# Redesigning a minibinder against a tetracyclin repressor domain

The target is the C-terminal all-alpha domain of a tetracyclin repressor from Streptomyces.

Target sequence: MLGPSALRGLELALTGLRGMGLRDPELIGVIVAVNSFVEGLARTQADAAEAVAQTGLSDEAFWDHQHPFLERAMLSGAYPMMAGMAEDTFSSEFDHFEFGLERLIAGFDALVRERETEREASRT

Starting binder sequence: MRRRKDYSGLPPRERKIRYMLDFFRDFARGSLGLDDYAEDNGLTTPEEVAEFILERLARRYNEDFR

Modelled complex:
């Protein structure tokens, strides 16, 4: 929703990102991508809480109810990728948020480098 | 501090099922690092997290800061 507060927020974000040297639509794209990344994770959390709440079960009981189904599914041969993944794939050691964030930033870095190369080429 | 569940005494297939259930619960609760990232940086809302990330990105490419 447009208003002076929303416009100031966008202006400040764009000003902060100006050093990236990207084209104008790409600067907007960076802001959209970061917001979508964070909002997508936040929405998943909210949706899951609602689903559990609708069952009337505690969180622990809800997930314990899934155990027999998951075990049968993994033994069935219907999900060969999941069944074949290393046991530690699903441990809590991997930080998925930092992984996704680092990959997103690496994509921005690649584009920044591409635009720098274009500017260097046009100088000659 | 929450202790990590120890499934090392279970057969390998059962251990994997237990880790998978824990993973899906953490995924569904949004605990795949978003809440930890927010807490580590003193942030409360997803809007604050997104703003914080954009500010970090701005500092990354600001010549006066770099």
């Amino acid at each position: 929703m447009l208003g002076p507060s929303a416009l100031r927020g966008l202006e400040l974000a764009l000003t902060g990102l100006r050093g990236m040297g990207l084209r104008d639509p790409e600067l907007i794209g960076v802001i959209v991508a970061v917001n979508s990344f964070v909002e997508g994770l936040a929405r998943t959390q909210a949706d899951a809480a609602e689903a559990v709440a609708q069952t009337g079960l505690s969180d622990e009981a809800f997930w314990d109810h899934q155990h027999p189904f998951l075990e049968r599914a993994m033994l069935s041969g219907a999900y060969p990728m999941m069944a074949g993944m290393a046991e530690d794939t699903f441990s809590s050691e991997f930080d998925h948020f930092e992984f996704g964030l680092e990959r997103l930033i690496a994509g921005f870095d690649a584009l920044v480098r591409e635009r720098e190369t274009e500017r260097e080429a046009s100088r000659t | 501090m929450r202790r990590r569940k120890d499934y090392s005494g279970l057969p390998p297939r059962e251990r994997k099922i237990r880790y998978m259930l824990d993973f899906f619960r953490d995924f569904a609760r949004g605990s795949l690092g978003l809440d930890d990232y927010a807490e580590d940086n003193g942030l409360t809302t997803p809007e604050e997290v997104a703003e914080f990330i954009l500010e970090r990105l701005a500092r990354r490419y600001n010549e006066d800061f770099r």

Every structure and binding outcome here comes from prediction rather than measurement.

Variant 1. The binder takes three swaps: E to Q at position 14, R to K at position 15 and F to H at position 24. With these in place, predicted binding stays level. Binder E14 hydrogen-bonds to target H67 but lies near the like charge of target E71; Q14 sheds both the bond and the repulsion, which may cancel out. On the binder, K15 keeps the salt bridge to target E87, and H24 rests against target W63 as the phenylalanine does. The starting design remains the running best.

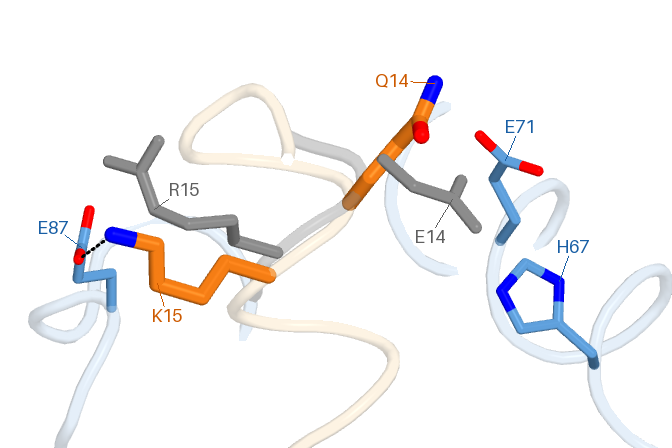
The binder swaps R to K at position 15 and E to Q at position 14, with old side chains in gray, new ones in orange and target H67, E71 and E87 in blue. Dashes in these pictures mark polar contacts in a single prediction; a bond that most other predictions lack is treated as absent in the text.

Variant 2. The swaps are R to E at position 13, Y to F at position 19 and R to L at position 56. Against the target, this variant is predicted to perform on par with the running best. Binder position 13 loses its contact with target L75, and position 56 has no lasting contact as either residue. Binder F19 lies against target E87, F90 and S91 just as the tyrosine does, suggesting that the ring matters more than its hydroxyl. None of these swaps is kept.

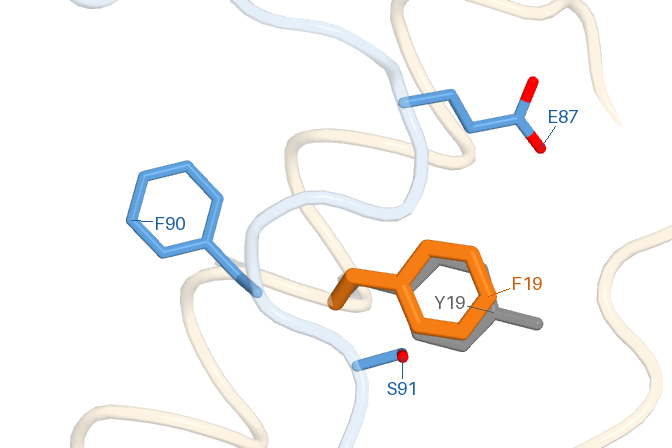
Y to F at binder position 19, shown with target E87, F90 and S91.

Variant 3. The swap is L to S at position 32, in a binder loop. The modelled complex is likely no different in strength from that of the running best. Serine gives up the leucine's packing against target H96 and gains a hydrogen bond to target Q45. The backbone-to-backbone hydrogen bond with target F97 survives, as it needs no particular side chain. One contact seems to pay for the other, and L32 stays.

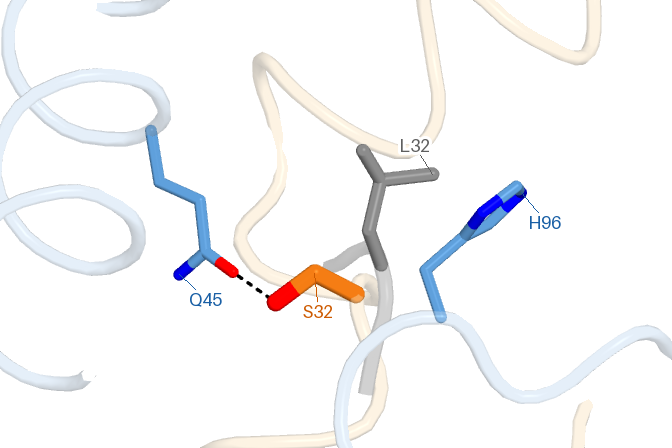
L to S at binder position 32, shown with target Q45 and H96.

Variant 4. Looking at E to D at position 14, L to T at position 21 and R to K at position 60, the predicted binding verdict is neutral. The binder's shorter D14 loses the bond to target H67 while staying near target E71. Binder L21 spans target Q66, H67 and L70, but T21 reaches only H67, and nearby binder I17 loses touch with target L70 and M74. Binder K60 preserves the salt bridge to target D109, against which binder Y61 now packs. The thinner contacts along the first helix carry no evident net cost, and the running best is unchanged.

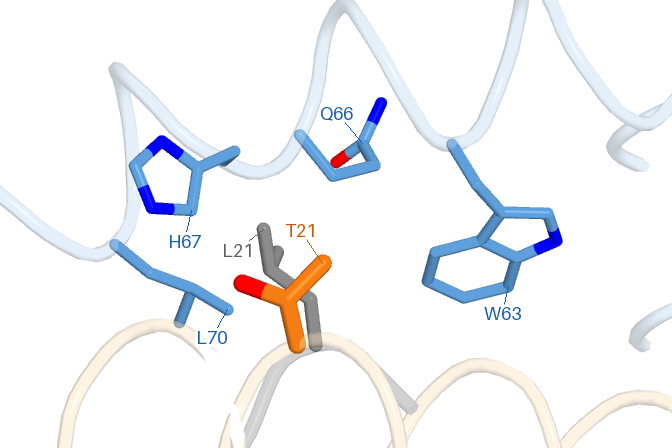
L to T at binder position 21, shown with target W63, Q66, H67 and L70.

Variant 5. The swaps are R to A at position 15, R to D at position 29 and Y to N at position 61. Placed together in the running best, they seem inconsequential for predicted binding. The binder loses salt bridges to target E87 and D59, and its new D29 sits near the like charge of D59, though it gains a backbone hydrogen bond to target Q45. Binder N61 still meets target M20 but lacks the tyrosine's packing on target V112 and bond to target D109. The contacts do not explain why so many losses are tolerated. The swaps are set aside.

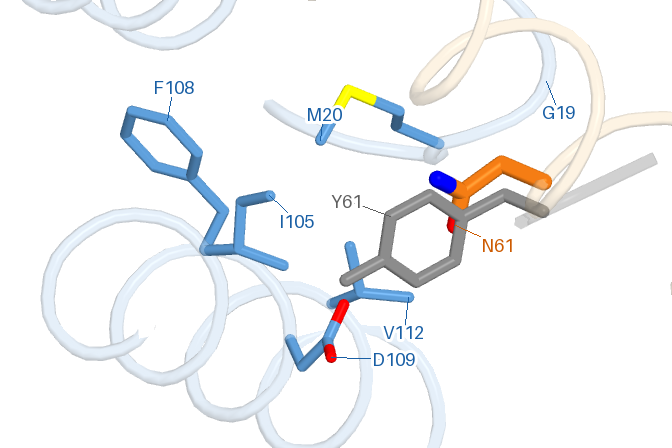
Y to N at binder position 61, shown with target residues including M20, D109 and V112.

Variant 6. With I to L at position 53, computed binding holds steady. Either residue, on the binder's third helix, nestles against target V34 and L101, although binder Y37 loses its own contact with L101 in the variant. This nonpolar patch appears to accept either branching pattern, and I53 stays.

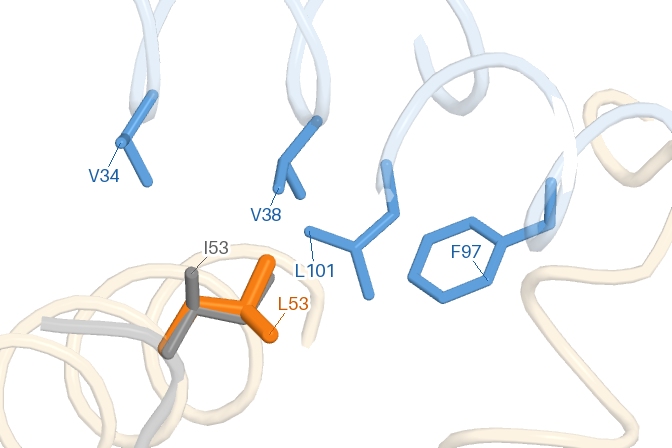
I to L at binder position 53, shown with target V34, V38, F97 and L101.

Variant 7. The swaps are R to Q at position 25, A to V at position 28 and G to N at position 30. The variant is predicted to perform about as well as the running best. Binder Q25 keeps the arginine's contact with target W63 but not with target D59. Binder A28 touches only target W63, whereas the larger V28 also reaches target A48 and A49 and makes a backbone hydrogen bond to target Q45. Binder N30 makes no lasting contact, while binder S31 settles against target Q45. The added contacts bring no net gain, and the swaps are not carried forward.

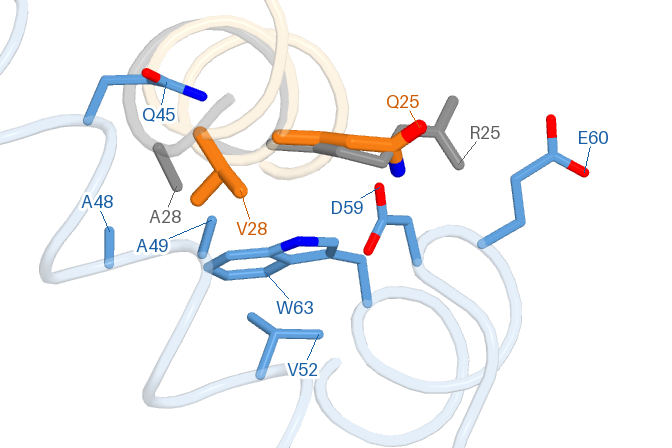
A to V at binder position 28 and R to Q at position 25, shown with target residues including Q45, A48, A49, D59 and W63.

Variant 8. The complex bearing G to N at position 30 alone is predicted to be about as tight as that of the running best. Binder G30, at the end of the first helix, grazes target Q45, and asparagine has no persistent contact. The change shows up next door, where binder S31 now packs against target L41 and hydrogen-bonds to both its backbone and target Q45. These extra bonds may only replace ones made with water. The running best keeps G30.

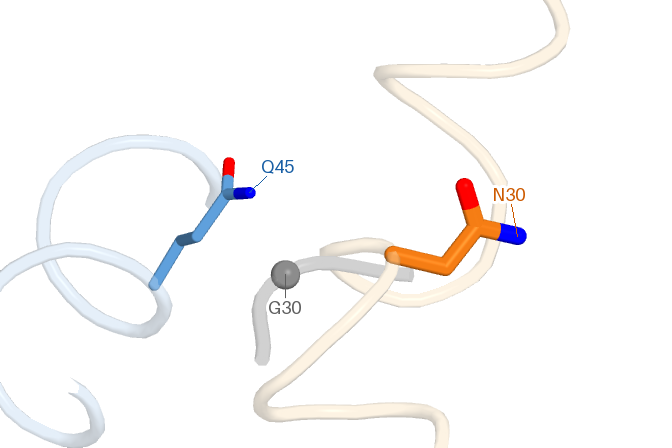
G to N at binder position 30, shown with target Q45.

Variant 9. For G to N at position 30, F to H at position 52 and R to K at position 60, the computed verdict is neutral. Binder N30 again stays off the target while binder S31 engages target L41. Binder position 52 makes no lasting contact with either ring. Binder K60 once more pairs with target D109, so either positive side chain seems to serve there. Nothing is carried forward.

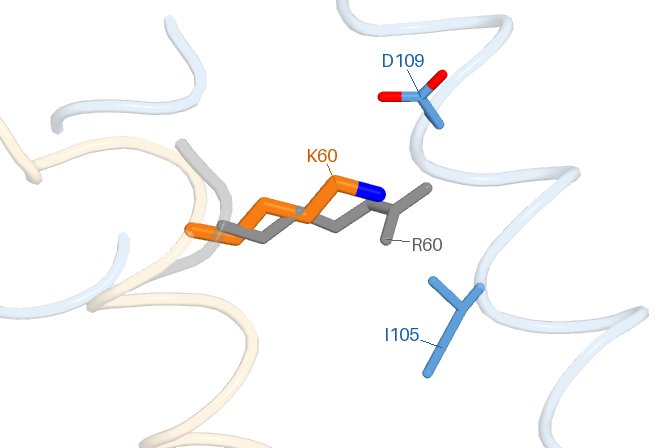
R to K at binder position 60, shown with target I105 and D109.

Variant 10. It seems that E to N at position 14 makes little difference to predicted binding. Binder N14 loses the hydrogen bond to target H67, escapes the charge clash with target E71 and makes no regular contact. Glutamine and aspartate are also tolerated here, albeit among other swaps, so the simplest inference is that this position contributes little overall. E14 stays.

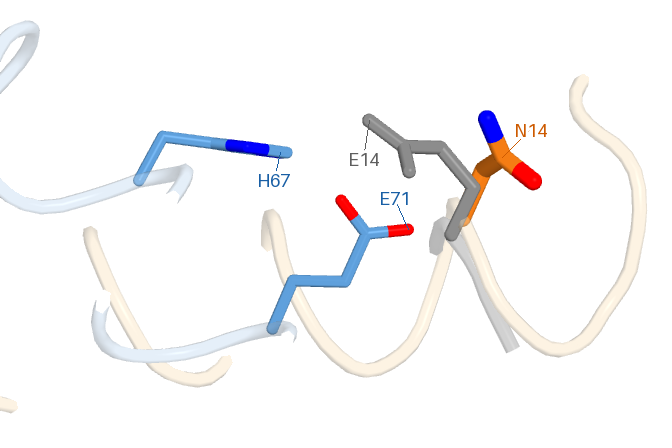
E to N at binder position 14, shown with target H67 and E71.

Variant 11. With L to I at position 54, predicted binding stays level. Binder L54 packs against target I31 and V34, and isoleucine keeps both while adding target A13 and L17. Touching more residues need not mean burying more surface, and these equally sized side chains may fill the space equally well. L54 is retained.

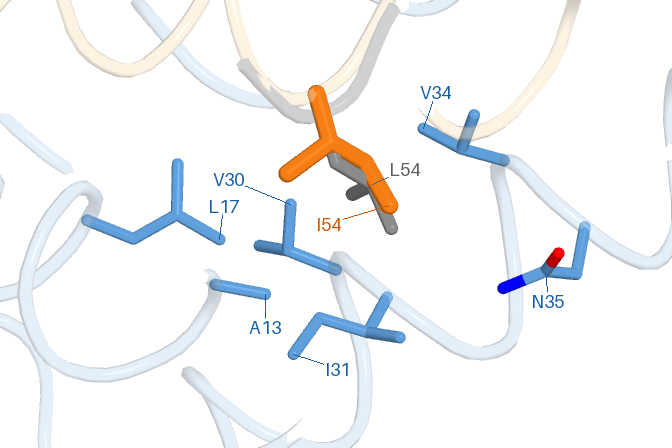
L to I at binder position 54, shown with target residues including A13, L17, I31 and V34.

Variant 12. The variant with L to A at position 34 is predicted to perform on par with the running best. On the binder's second helix, L34 contacts target L41, A42 and F97, while alanine reaches only F97. Trimming a nonpolar contact often carries a cost, and the contacts do not reveal why none appears here. The starting design is still the running best.

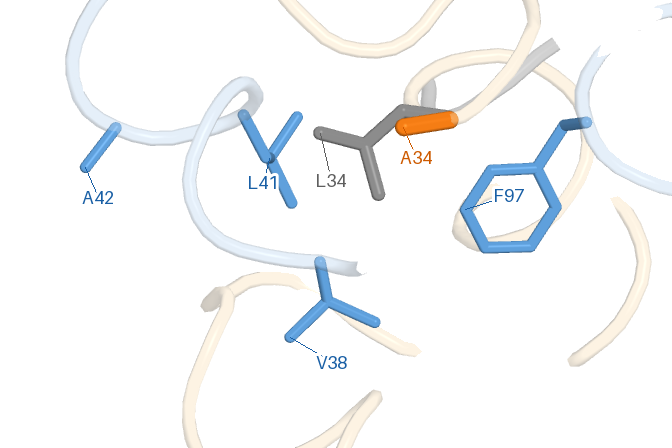
L to A at binder position 34, shown with target V38, L41, A42 and F97.

Variant 13. With R to L at position 29, the modelled complex is likely neither tighter nor looser. The binder loses its salt bridge to target D59 and gains a backbone hydrogen bond to target Q45, the same exchange seen with aspartate in variant 5. The salt bridge therefore looks dispensable, perhaps because water and salt weaken surface charge pairs. The swap is not kept.

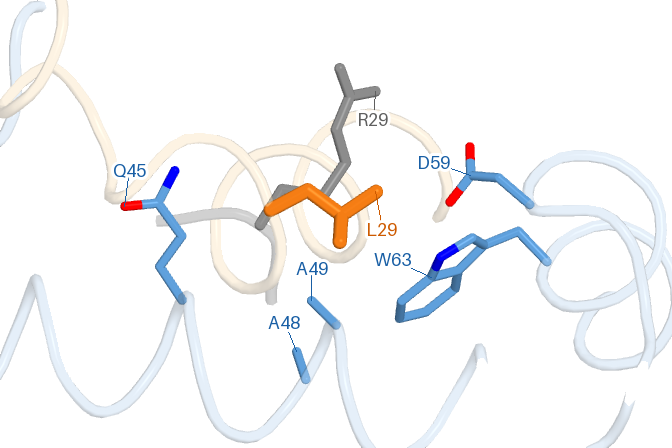
R to L at binder position 29, shown with target residues including Q45, D59 and W63.

Variant 14. Looking at S to G at position 31, the predicted binding verdict is favorable. Binder S31, in the loop after the first helix, has no lasting target contact, and glycine only brushes target L41 and Q45. Such light contact hardly accounts for the gain. Glycine can adopt backbone angles that strain other residues, so it may let the loop turn more comfortably against the target. This variant becomes the running best.

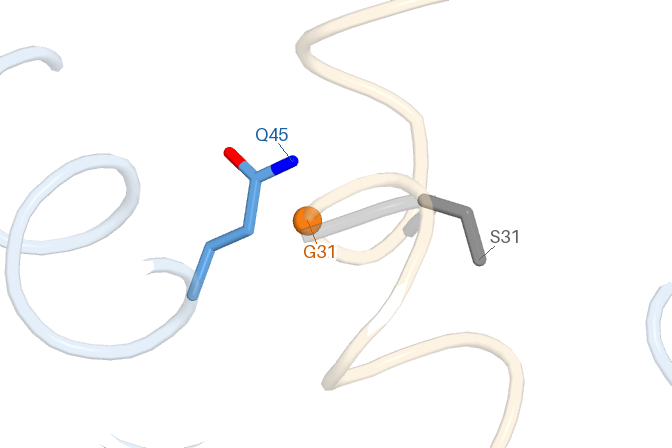
S to G at binder position 31, shown with target Q45.

Variant 15. The swaps are A to V at position 28, R to E at position 29 and G to N at position 30. Placed in the running best, they seem favorable to predicted binding. Binder A28 now touches only target A48, whereas V28 spreads across target A48, A49, V52 and W63 and forms a backbone hydrogen bond to target Q45. Binder E29 gives up the arginine's backbone bond to Q45 and salt bridge to target D59, leaving two negative charges close together. Binder N30 skims Q45 as the glycine does. Elsewhere, binder F27 gains packing against target L41 and Q45, and binder R15 against target E87. Better nonpolar filling plausibly outweighs the charge penalty, but no single swap can be credited. V28 and N30 bring no gain in variant 7, so their value may depend on having G31 or E29 beside them. All three swaps join the running best.

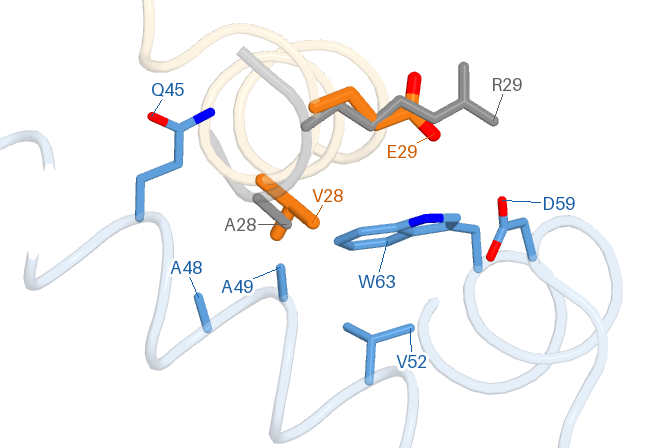
A to V at binder position 28 and R to E at position 29, shown with target Q45, A48, A49, V52, D59 and W63.

Variant 16. With F to Q at position 27, predicted binding rises. Binder F27 lies against target L41, T44, Q45 and A48, while glutamine keeps only T44. Binder R18 also loses contact with target H67, and binder V28 with target V52, while a like-charge encounter between binder E47 and target E39 disappears. The lost packing does not explain an improvement. The relieved repulsion may help, or a flexible polar side chain may fit beside target T44 and Q45 more easily than a rigid ring. Q27 is carried into the new running best.

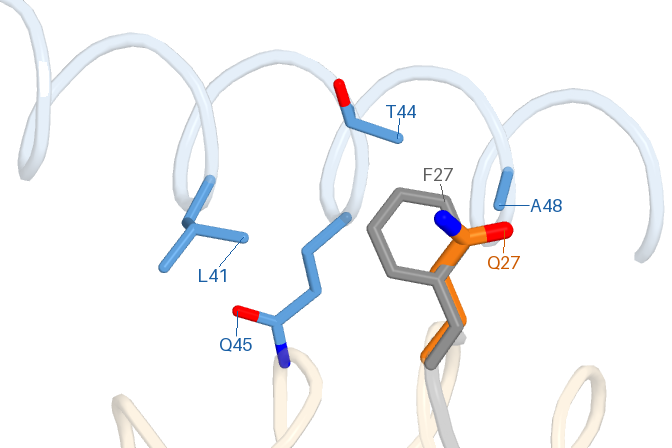
F to Q at binder position 27, shown with target L41, T44, Q45 and A48.

Variant 17. The variant with R to Q at position 25 is predicted to match the running best. In this setting binder R25 packs only against target W63, and glutamine does the same. Both have a stretch of nonpolar carbons that can lie on a tryptophan ring, so the charge seems unnecessary. R25 stays.

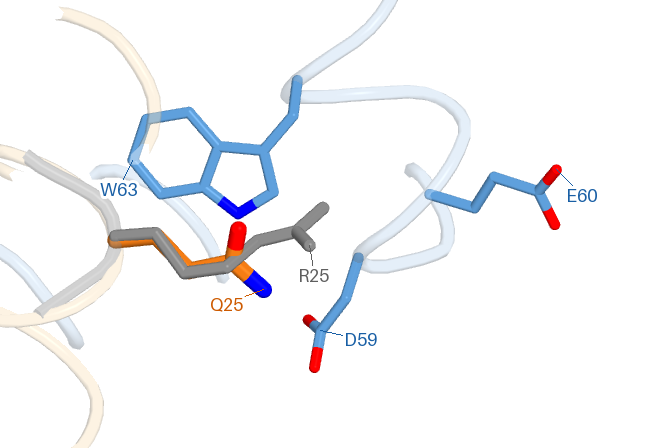
R to Q at binder position 25, shown with target D59, E60 and W63.

Variant 18. The complex bearing D to N at position 35 is likely no different in predicted strength from that of the running best. On the binder's second helix, D35 hydrogen-bonds to target Q45, whereas asparagine makes only glancing contact. That bond appears to be worth little, and the swap is not adopted.

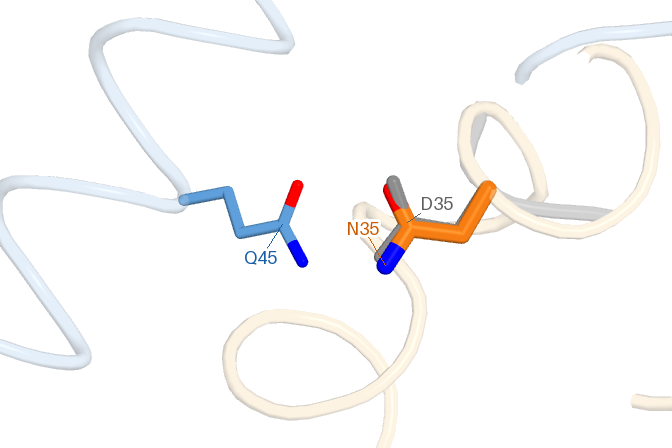
D to N at binder position 35, shown with target Q45.

The best design overall is variant 16, which is predicted to bind far better than the start and has a confidently modelled interface. It carries F to Q at position 27, A to V at position 28, R to E at position 29, G to N at position 30 and S to G at position 31.

Final binder sequence: MRRRKDYSGLPPRERKIRYMLDFFRDQVENGLGLDDYAEDNGLTTPEEVAEFILERLARRYNEDFR

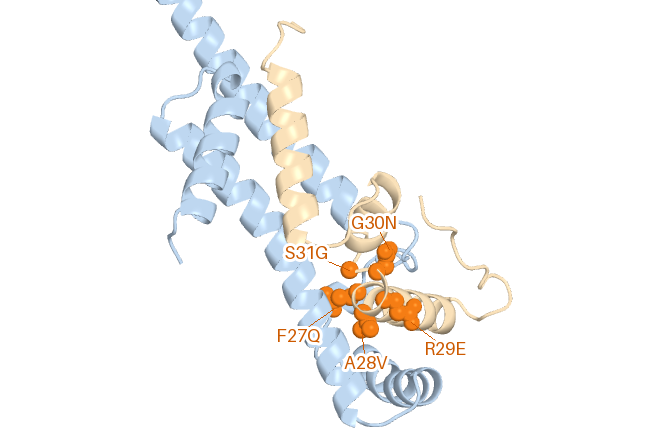
The whole final complex, with the target in pale blue, the binder in pale orange and the side chains that differ from the start as orange spheres.

The predictions favor a binder that covers two largely nonpolar stretches of this target. On the first helix, binder I17, M20, L21, F23 and F24 cover target W63, H67, L70, M74, F90 and H96, with a ring at binder position 19 near target E87 and S91. On the other helices, binder L34, Y37, V49, I53, L54, L57 and Y61 meet target M20, I31, V34, V38, L41, F97, L101, I105 and F108. Nonpolar or aromatic side chains suit these sites, although several tolerate substitution and others are untested. Polar contacts include binder K16 bonding to the backbone of target M82, A83 and M85, and positive residues at binder positions 15 and 60 pairing with target E87 and D109.

All the predicted gains come from binder positions 27 to 31, facing the target surface around T44, Q45 and A48. Here the models favor glycine at 31, glutamine over phenylalanine at 27, and V28, E29 and N30 as a set, with the compact valine filling the space beside target A48, A49 and W63. No variant is predicted to bind worse than its running best, so the cautions are modest: avoid the phenylalanine ring at 27 and serine at 31 in this setting, and expect little from conservative nonpolar swaps or from protecting the contacts with target D59 and, at binder position 14, target H67. More contacts alone do not make a better predicted binder.